# Minibinder replacements against a DUF59 domain-containing protein

The target was a DUF59 domain-containing protein from Arcobacter arenosus.

Target sequence: MKKLDLESLQNDVLQQLKLINDIELPLNIYDLGLIHNTKVEISKESEVNVEITITQIDSRQNNQFYFLDEIKKQLKKIESIDEAKVNFVIGPKWDSSMMTPRGLEKLTNVNSL

Starting binder: MSEAMKKMLKLLRQFLEYFEKTGQEENAAAVKEIIEKQEKGAEIGEENPFMESEKLLALAVEFFKLKAAQ

Modelled complex:
Amino acid sequence: MKKLDLESLQNDVLQQLKLINDIELPLNIYDLGLIHNTKVEISKESEVNVEITITQIDSRQNNQFYFLDEIKKQLKKIESIDEAKVNFVIGPKWDSSMMTPRGLEKLTNVNSL
Amino acid sequence: MSEAMKKMLKLLRQFLEYFEKTGQEENAAAVKEIIEKQEKGAEIGEENPFMESEKLLALAVEFFKLKAAQ
């Protein structure tokens, strides 16, 4: 029961993240590879806690606080989530291999629209 | 050749065509150089469709910015 609920909630979180577009590219931040990790936990008190870890792009002048605010805003739409926390990755910075295959496909198809 | 490589080269060729047609000479030259490096690497079995990530990103941003202004 709890295990099945966590998988459904994980998917709901990922779908919300896919609604957040990059400021400069016509691509959502999940397909761009900015989402390093998502963690969904249920506490002993039955609180649903979500922790999102995002990657940084060194050369971009994008507003990291904008993405932090947008992630929290979208996760608040999932009523079952009690707390949402966003952290920045400490390790390696973003590179283009972090894009999903779907993200690369979308970029090649935008020009034909 | 891998699917990632095929897709990246397709994207880069779209950038090159647009930059050439619109007189973006520096951007066109930069894209051409990446294409040449990727194709040469693929010939010798050293595929790297994600090389020069920061430069690639800057070119992509410029391409979509210019397209949006049309």

All structures, and every gain, loss or lack of change described here, were estimated by computation rather than measured.

## L11V, Q14Y, F50L and L57N

The first variant made four replacements in the starting design, which served as the reference. Binder L11 had rested against target L107 and T108, Q14 had hydrogen-bonded to the backbone of target T108, and the loop residue F50 had touched target S96 and S97. Binder L57 had sat among target L25, I57, R60 and W94.

By the model, this variant was far less likely to bind. It had no reliable placement on the target. Putting a polar asparagine into largely nonpolar surroundings may have contributed, but no single replacement could be blamed.

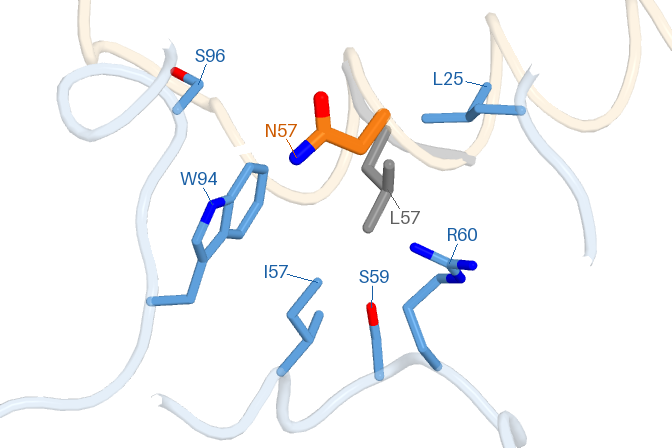
L57N overlaid on the reference pose near target L25, I57, R60 and W94, with the old side chain gray, the new one orange and target residues blue. Dashes in these pictures mark polar contacts in a single prediction; the text counts only contacts that most of the models share.

## L11T

Threonine replaced binder L11, the helix 1 leucine that lay against target L107 and T108.

The predicted likelihood of binding fell sharply. T11 touched the same two residues, but binder K7 and M8 lost contact with target L104, and the salt bridge from K7 to target E105 disappeared. Threonine is shorter, more polar and less suited to a helix than leucine, and it may have unsettled how helix 1 met the target.

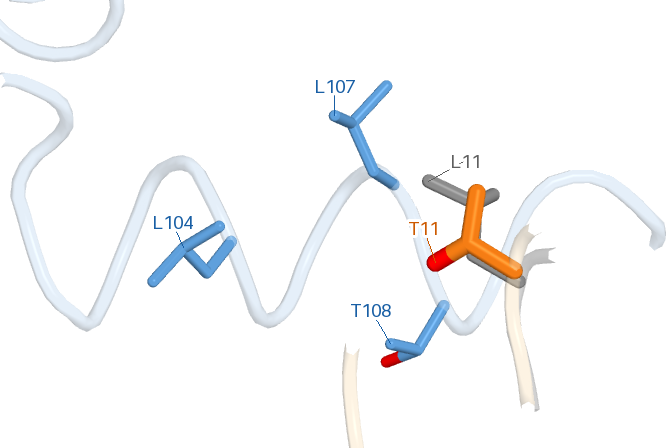
L11T beside target L104, L107 and T108.

## Q14L, F50M, V61T and F64R

Binder Q14 had contacted target T108, and F50 had contacted target S96 and S97. On helix 3, V61 had touched target E24 and L25, while F64 had spanned target L25, P26, L107 and V110.

With all four replaced, the model rated binding much less likely and gave no dependable arrangement of the complex. A charged arginine facing four nonpolar residues was a plausible cause, although its effect was not isolated.

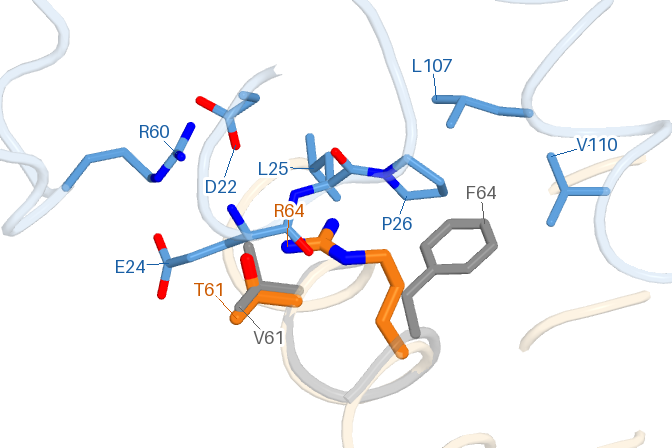
F64R and V61T overlaid on the reference pose near target E24, L25, P26, L107 and V110.

## K7M, Q14N, L56I and F63W

In the reference, binder K7 lay against target L104 and formed a salt bridge with target E105. Q14 bonded to the backbone of target T108, L56 only grazed target S96, and F63 rested on target N111.

This combination was less likely to bind, by the model, and the binder shifted position. M7 kept target L104 without the salt bridge, N14 kept the backbone bond and touched target V110, I56 made no consistent contact, and W63 reached target V110 and L113. Binder S53 and E54 gained contacts, while M8 lost target L104 and F50 lost its bond to target S96. The shifted fit was apparently poorer, for reasons that could not be traced to one replacement.

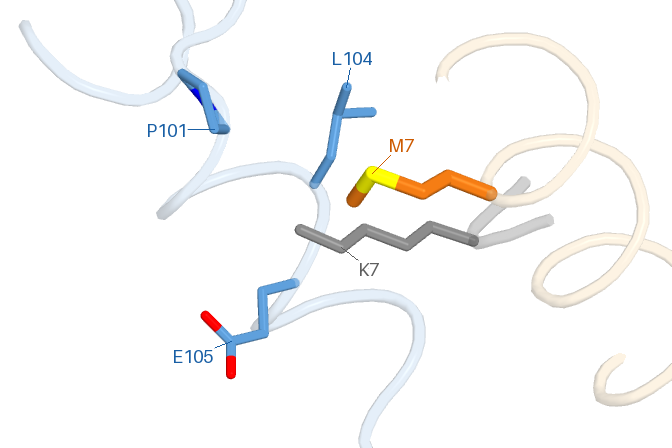
K7M beside target P101, L104 and E105.

## L11S, E54Y, A60M and F63N

Binder L11 had touched target L107 and T108, and E54 had hydrogen-bonded to target S59 while lying near the like charge of target D58. A60 had brushed target L25, and F63 had met target N111.

Binding became far less likely in the prediction, and no trustworthy complex emerged. Serine's loss of nonpolar bulk at position 11 was a reasonable suspect given L11T, but the other replacements may also have mattered.

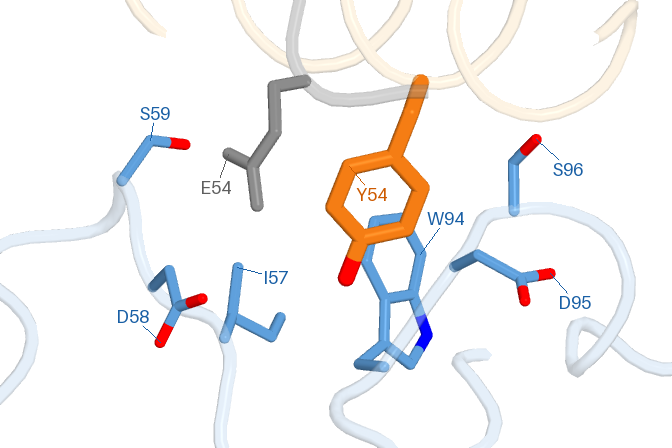
E54Y overlaid on the reference pose near target I57, D58, S59 and W94.

## L11F

This variant put an aromatic ring in place of binder L11, opposite target L107 and T108.

The model judged it much less likely to bind. F11 retained both contacts, yet binder K7 and M8 came away from target L104, and the backbone of F50 lost its hydrogen bond to target S96. Since threonine had also loosened helix 1, the site seemed to depend on leucine's shape as well as its nonpolar character.

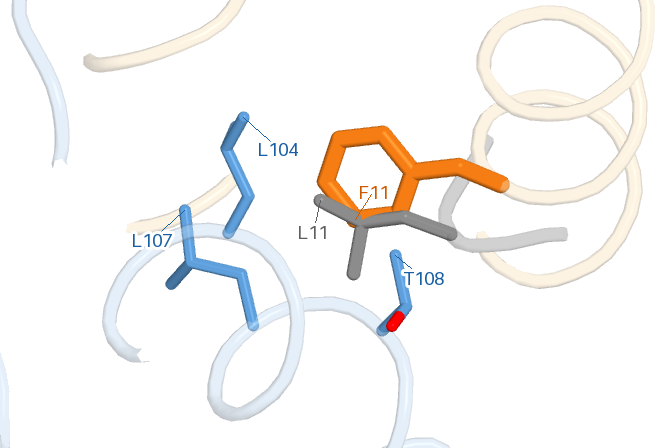
L11F beside target L104, L107 and T108.

## F64V

Valine replaced binder F64, whose ring had covered target L25, P26, L107 and V110.

The variant was far less likely to bind, according to the model. V64 reached only target P26. Binder S53, E54 and F63 picked up contacts, but K7 and M8 lost theirs with target L104, and the salt bridge to target E105 broke. Valine was probably too small to bridge the target loop and helix that formed this nonpolar patch.

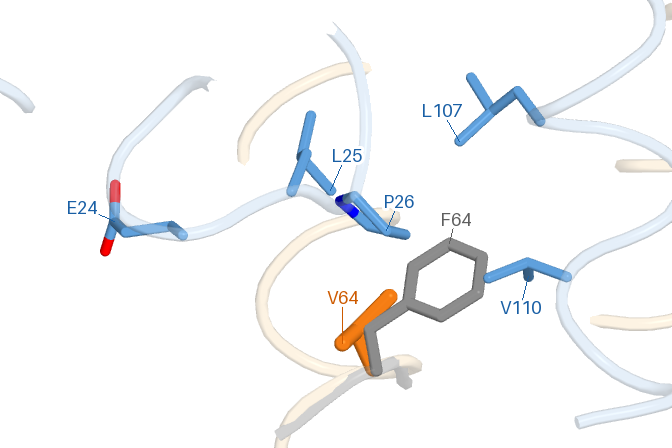
F64V beside target L25, P26, L107 and V110.

## E54N, L57V, F63I and F64W

All four replacements lay on binder helix 3. E54 had bonded to target S59, L57 had nestled among target L25, I57, R60 and W94, F63 had touched target N111, and F64 had covered the patch around target P26.

Modelled binding was much less likely, with the binder's position left uncertain. Shrinking one nonpolar side chain at 57 while enlarging another at 64 may have spoiled the fit, though neither change was tested alone.

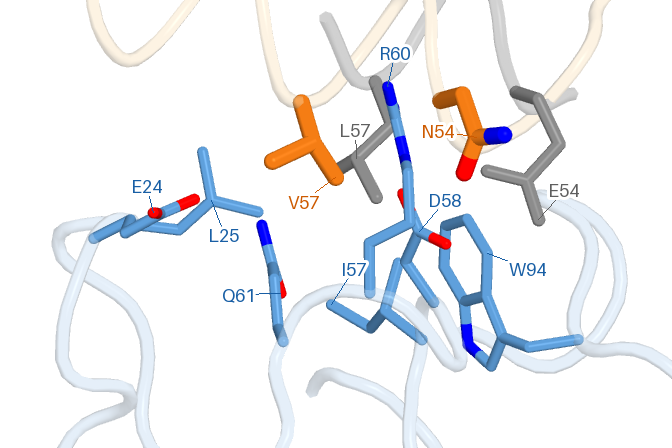
L57V and E54N near target L25, I57, D58, R60 and W94.

## K7L

Leucine replaced binder K7, the helix 1 lysine that touched target L104 and paired with the charge of target E105.

By the model, this variant was more likely to bind, and it replaced the starting design as the reference. L7 lay against target P101, L104 and E105, and binder K10 now touched target T108. Meanwhile, F50 lost its contacts with target S96, and L57 lost target L25. Broader nonpolar contact along the target helix probably outweighed the salt bridge, a type of interaction that often contributes little when exposed to water.

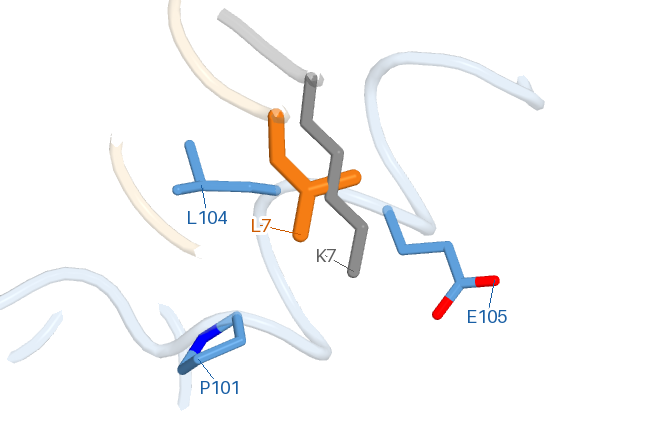
K7L beside target P101, L104 and E105.

## L57M

With K7L carried forward, methionine replaced binder L57, which now touched target I57, R60 and W94.

The model found binding less likely. M57 kept target R60 and W94 and exchanged target I57 for L25. One helical turn away, binder S53 gained target W94 but lost its packing and a hydrogen bond with target S96. The longer, more flexible side chain may have disturbed this neighboring interaction despite remaining nonpolar.

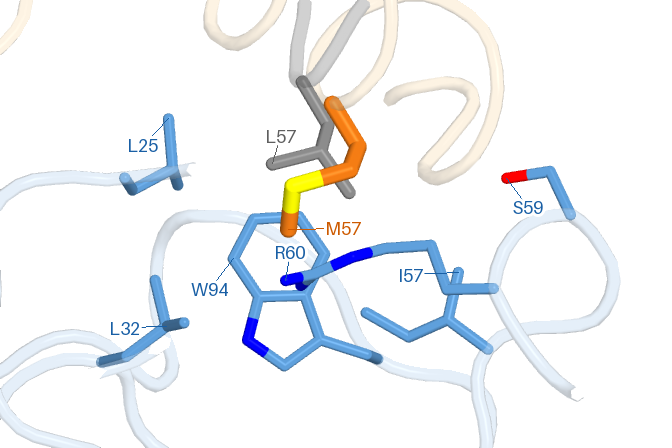
L57M among target L25, I57, R60 and W94.

## L11A

Binder L11, still against target L107 and T108, was trimmed to alanine.

This lowered the predicted likelihood of binding. A11 touched both residues and binder F63 gained target V110, but M8 lost target L104. A methyl group presumably filled the site less well than leucine. The penalty was milder than for threonine or phenylalanine, although those had been compared with a reference lacking K7L.

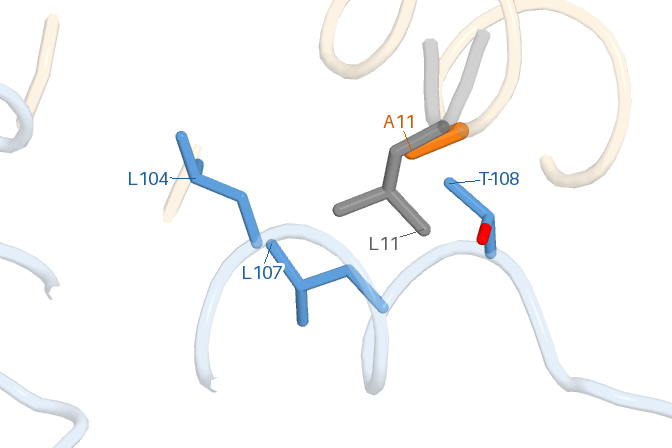
L11A beside target L104, L107 and T108.

## L57Q

Glutamine took the place of binder L57 among target I57, R60 and W94.

The result was far less likely to bind, by the model. Q57 retained only target W94. Binder S53 lost its packing and hydrogen bonds with target S96, and a new salt bridge from binder E54 to target K93 did not compensate. Together with L57M, this suggested that the site favored leucine's shape and tolerated a polar amide especially poorly.

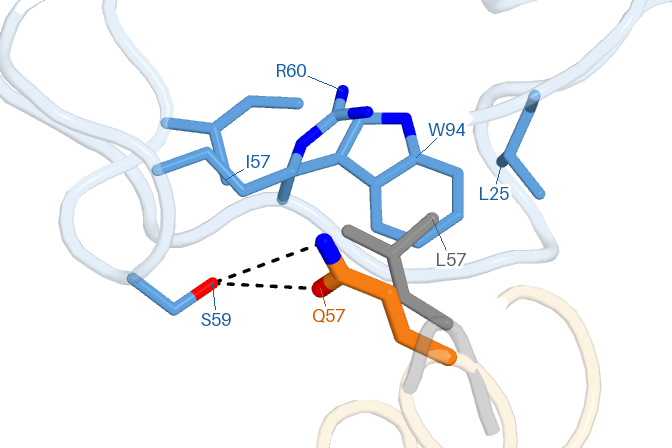
L57Q among target L25, I57, R60 and W94.

## K67L

Near the end of helix 3, leucine replaced binder K67, which made only glancing contact with target N111 in the reference.

The variant was about as likely to bind as before, by the model, and was not kept. L67 settled against target N111, but a nonpolar contact with a polar residue at the interface edge probably offered little.

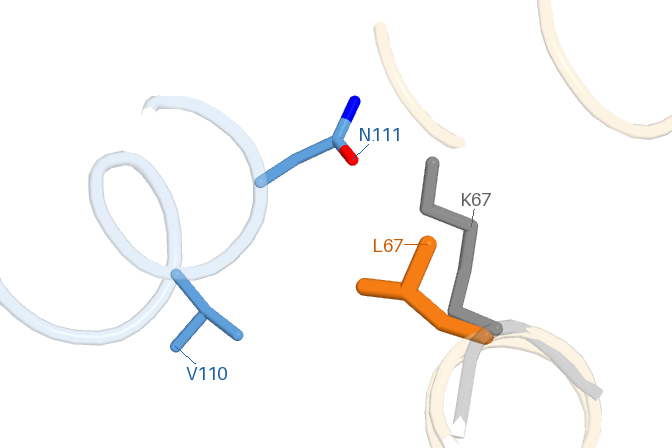
K67L beside target V110 and N111.

## K10R, E54S, V61E and F64Y

Binder K10 had touched target T108, and E54 had hydrogen-bonded to target S59 and the backbone of target D58. V61 had met target E24 and L25, next to the nonpolar patch covered by F64.

The computed likelihood of binding dropped steeply, and the binder could not be placed reliably. E61 may have been repelled by target E24, or the hydroxyl of Y64 may have suited the patch poorly, but these possibilities were not separated.

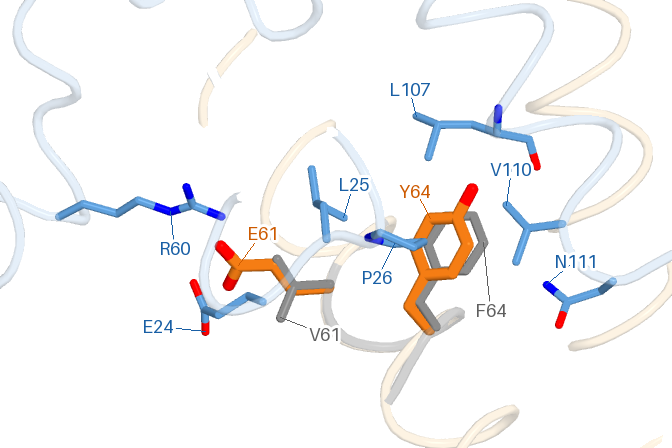
F64Y and V61E overlaid on the reference pose near target E24, L25, P26, L107 and V110.

## L11K, S53Q, F63D and K67E

Binder L11 had contacted target L107 and T108, while S53 had fitted against target D95 and hydrogen-bonded to target S96. F63 had rested on target N111, which K67 only skimmed.

The model made this variant far less likely to bind and settled on no clear complex. A charge at position 11 or crowding at position 53 could have been responsible, as could the new acidic residues on helix 3.

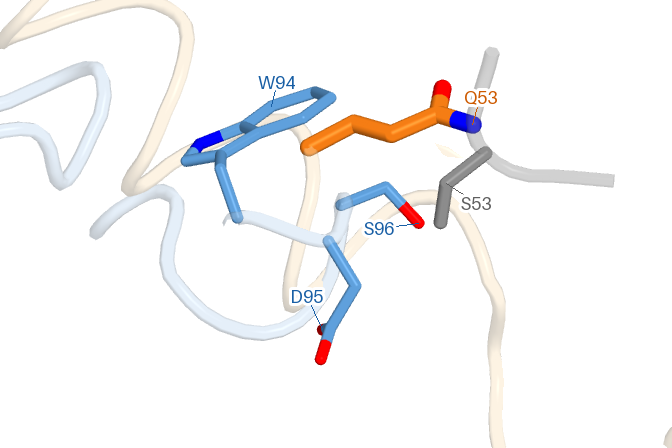
S53Q overlaid on the reference pose near target W94, D95 and S96.

## K10R

Arginine replaced binder K10, which lay against target T108.

Predicted binding was neither more nor less likely to any clear degree, so the reference kept its lysine. R10 scarcely reached target T108, suggesting that this contact mattered little. K10R was therefore unlikely to explain the earlier drop when it accompanied E54S, V61E and F64Y.

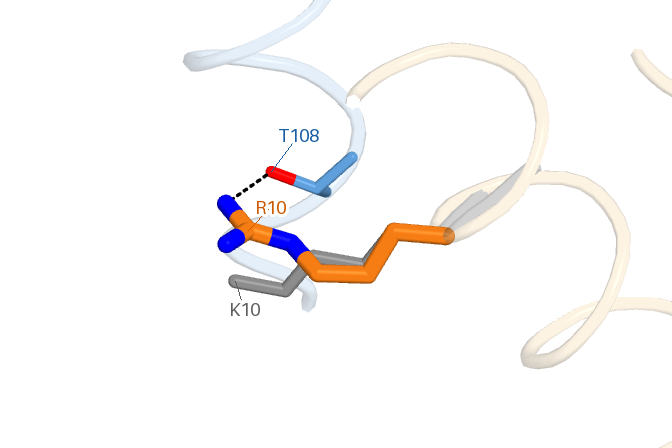
K10R beside target T108.

## A4K, V31S, M51K and F63Y

Binder A4 on helix 1 had lightly touched target P101 and L104, and F63 had leaned on target N111. Neither V31 on helix 2 nor the loop residue M51 had made consistent contact with the target.

This variant was more likely to bind, by the model, and all four replacements were kept. K4 lay along target P101 and L104 and hydrogen-bonded to the backbone of target S97 and M99, while Y63 hydrogen-bonded to target N111. S31 and K51 still lacked steady contacts. Binder M8 gained target S96, and L57 regained target L25 while losing target I57. The new interactions of K4 and Y63 were the most plausible explanation, but no replacement could be credited individually.

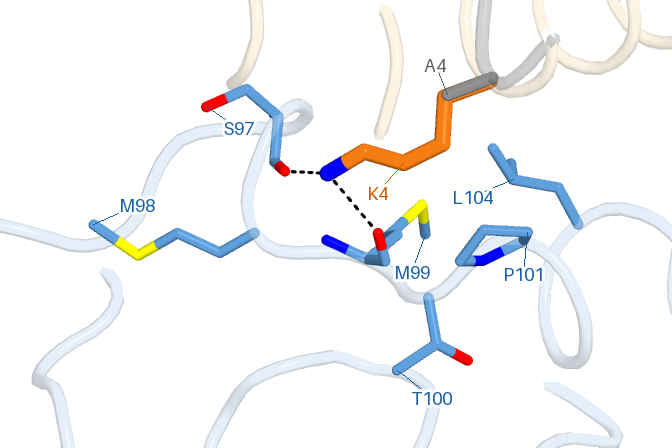
A4K beside target S97, M99, P101 and L104.

## The resulting design and what the predictions favored

The best design combined A4K, K7L, V31S, M51K and F63Y. By the model, it was far more likely to bind than the starting design, and its interface was predicted with confidence.

Final binder: MSEKMKLMLKLLRQFLEYFEKTGQEENAAASKEIIEKQEKGAEIGEENPFKESEKLLALAVEYFKLKAAQ

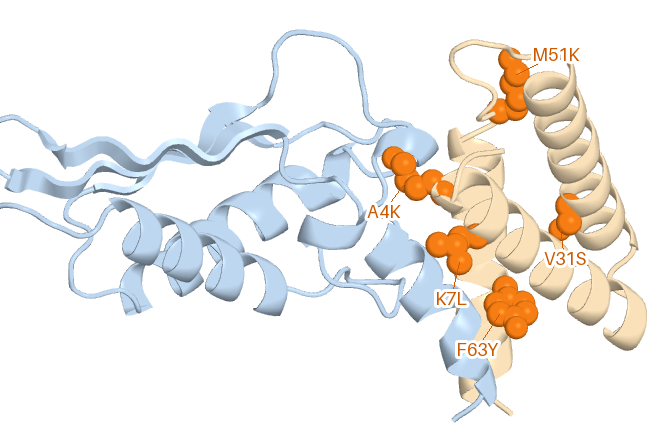
The whole final complex, with the target pale blue, the binder pale orange and the side chains that differ from the start as orange spheres.

The predictions favored an interface carried by closely fitting nonpolar side chains on binder helices 1 and 3. These were leucine at 11 against target L107 and T108, leucine at 57 against target R60 and W94, and phenylalanine at 64 across target L25, P26, L107 and V110. At position 7, leucine against target P101 and L104 was preferred to a salt-bridging lysine.

Around this core, the best design kept V61 against target E24 and L25 and made hydrogen bonds through K4, Q14, S53, E54 and Y63, many of them to the target backbone. None of these positions was varied alone. Positions 10 and 67 tolerated arginine and leucine, respectively, without predicted benefit.

The changes most clearly to avoid were smaller, polar or aromatic residues at 11, methionine or glutamine at 57, and a small side chain such as valine at 64. Charged residues at 11, 61 and 64 also appeared only in variants predicted to be far less likely to bind, though always alongside other replacements.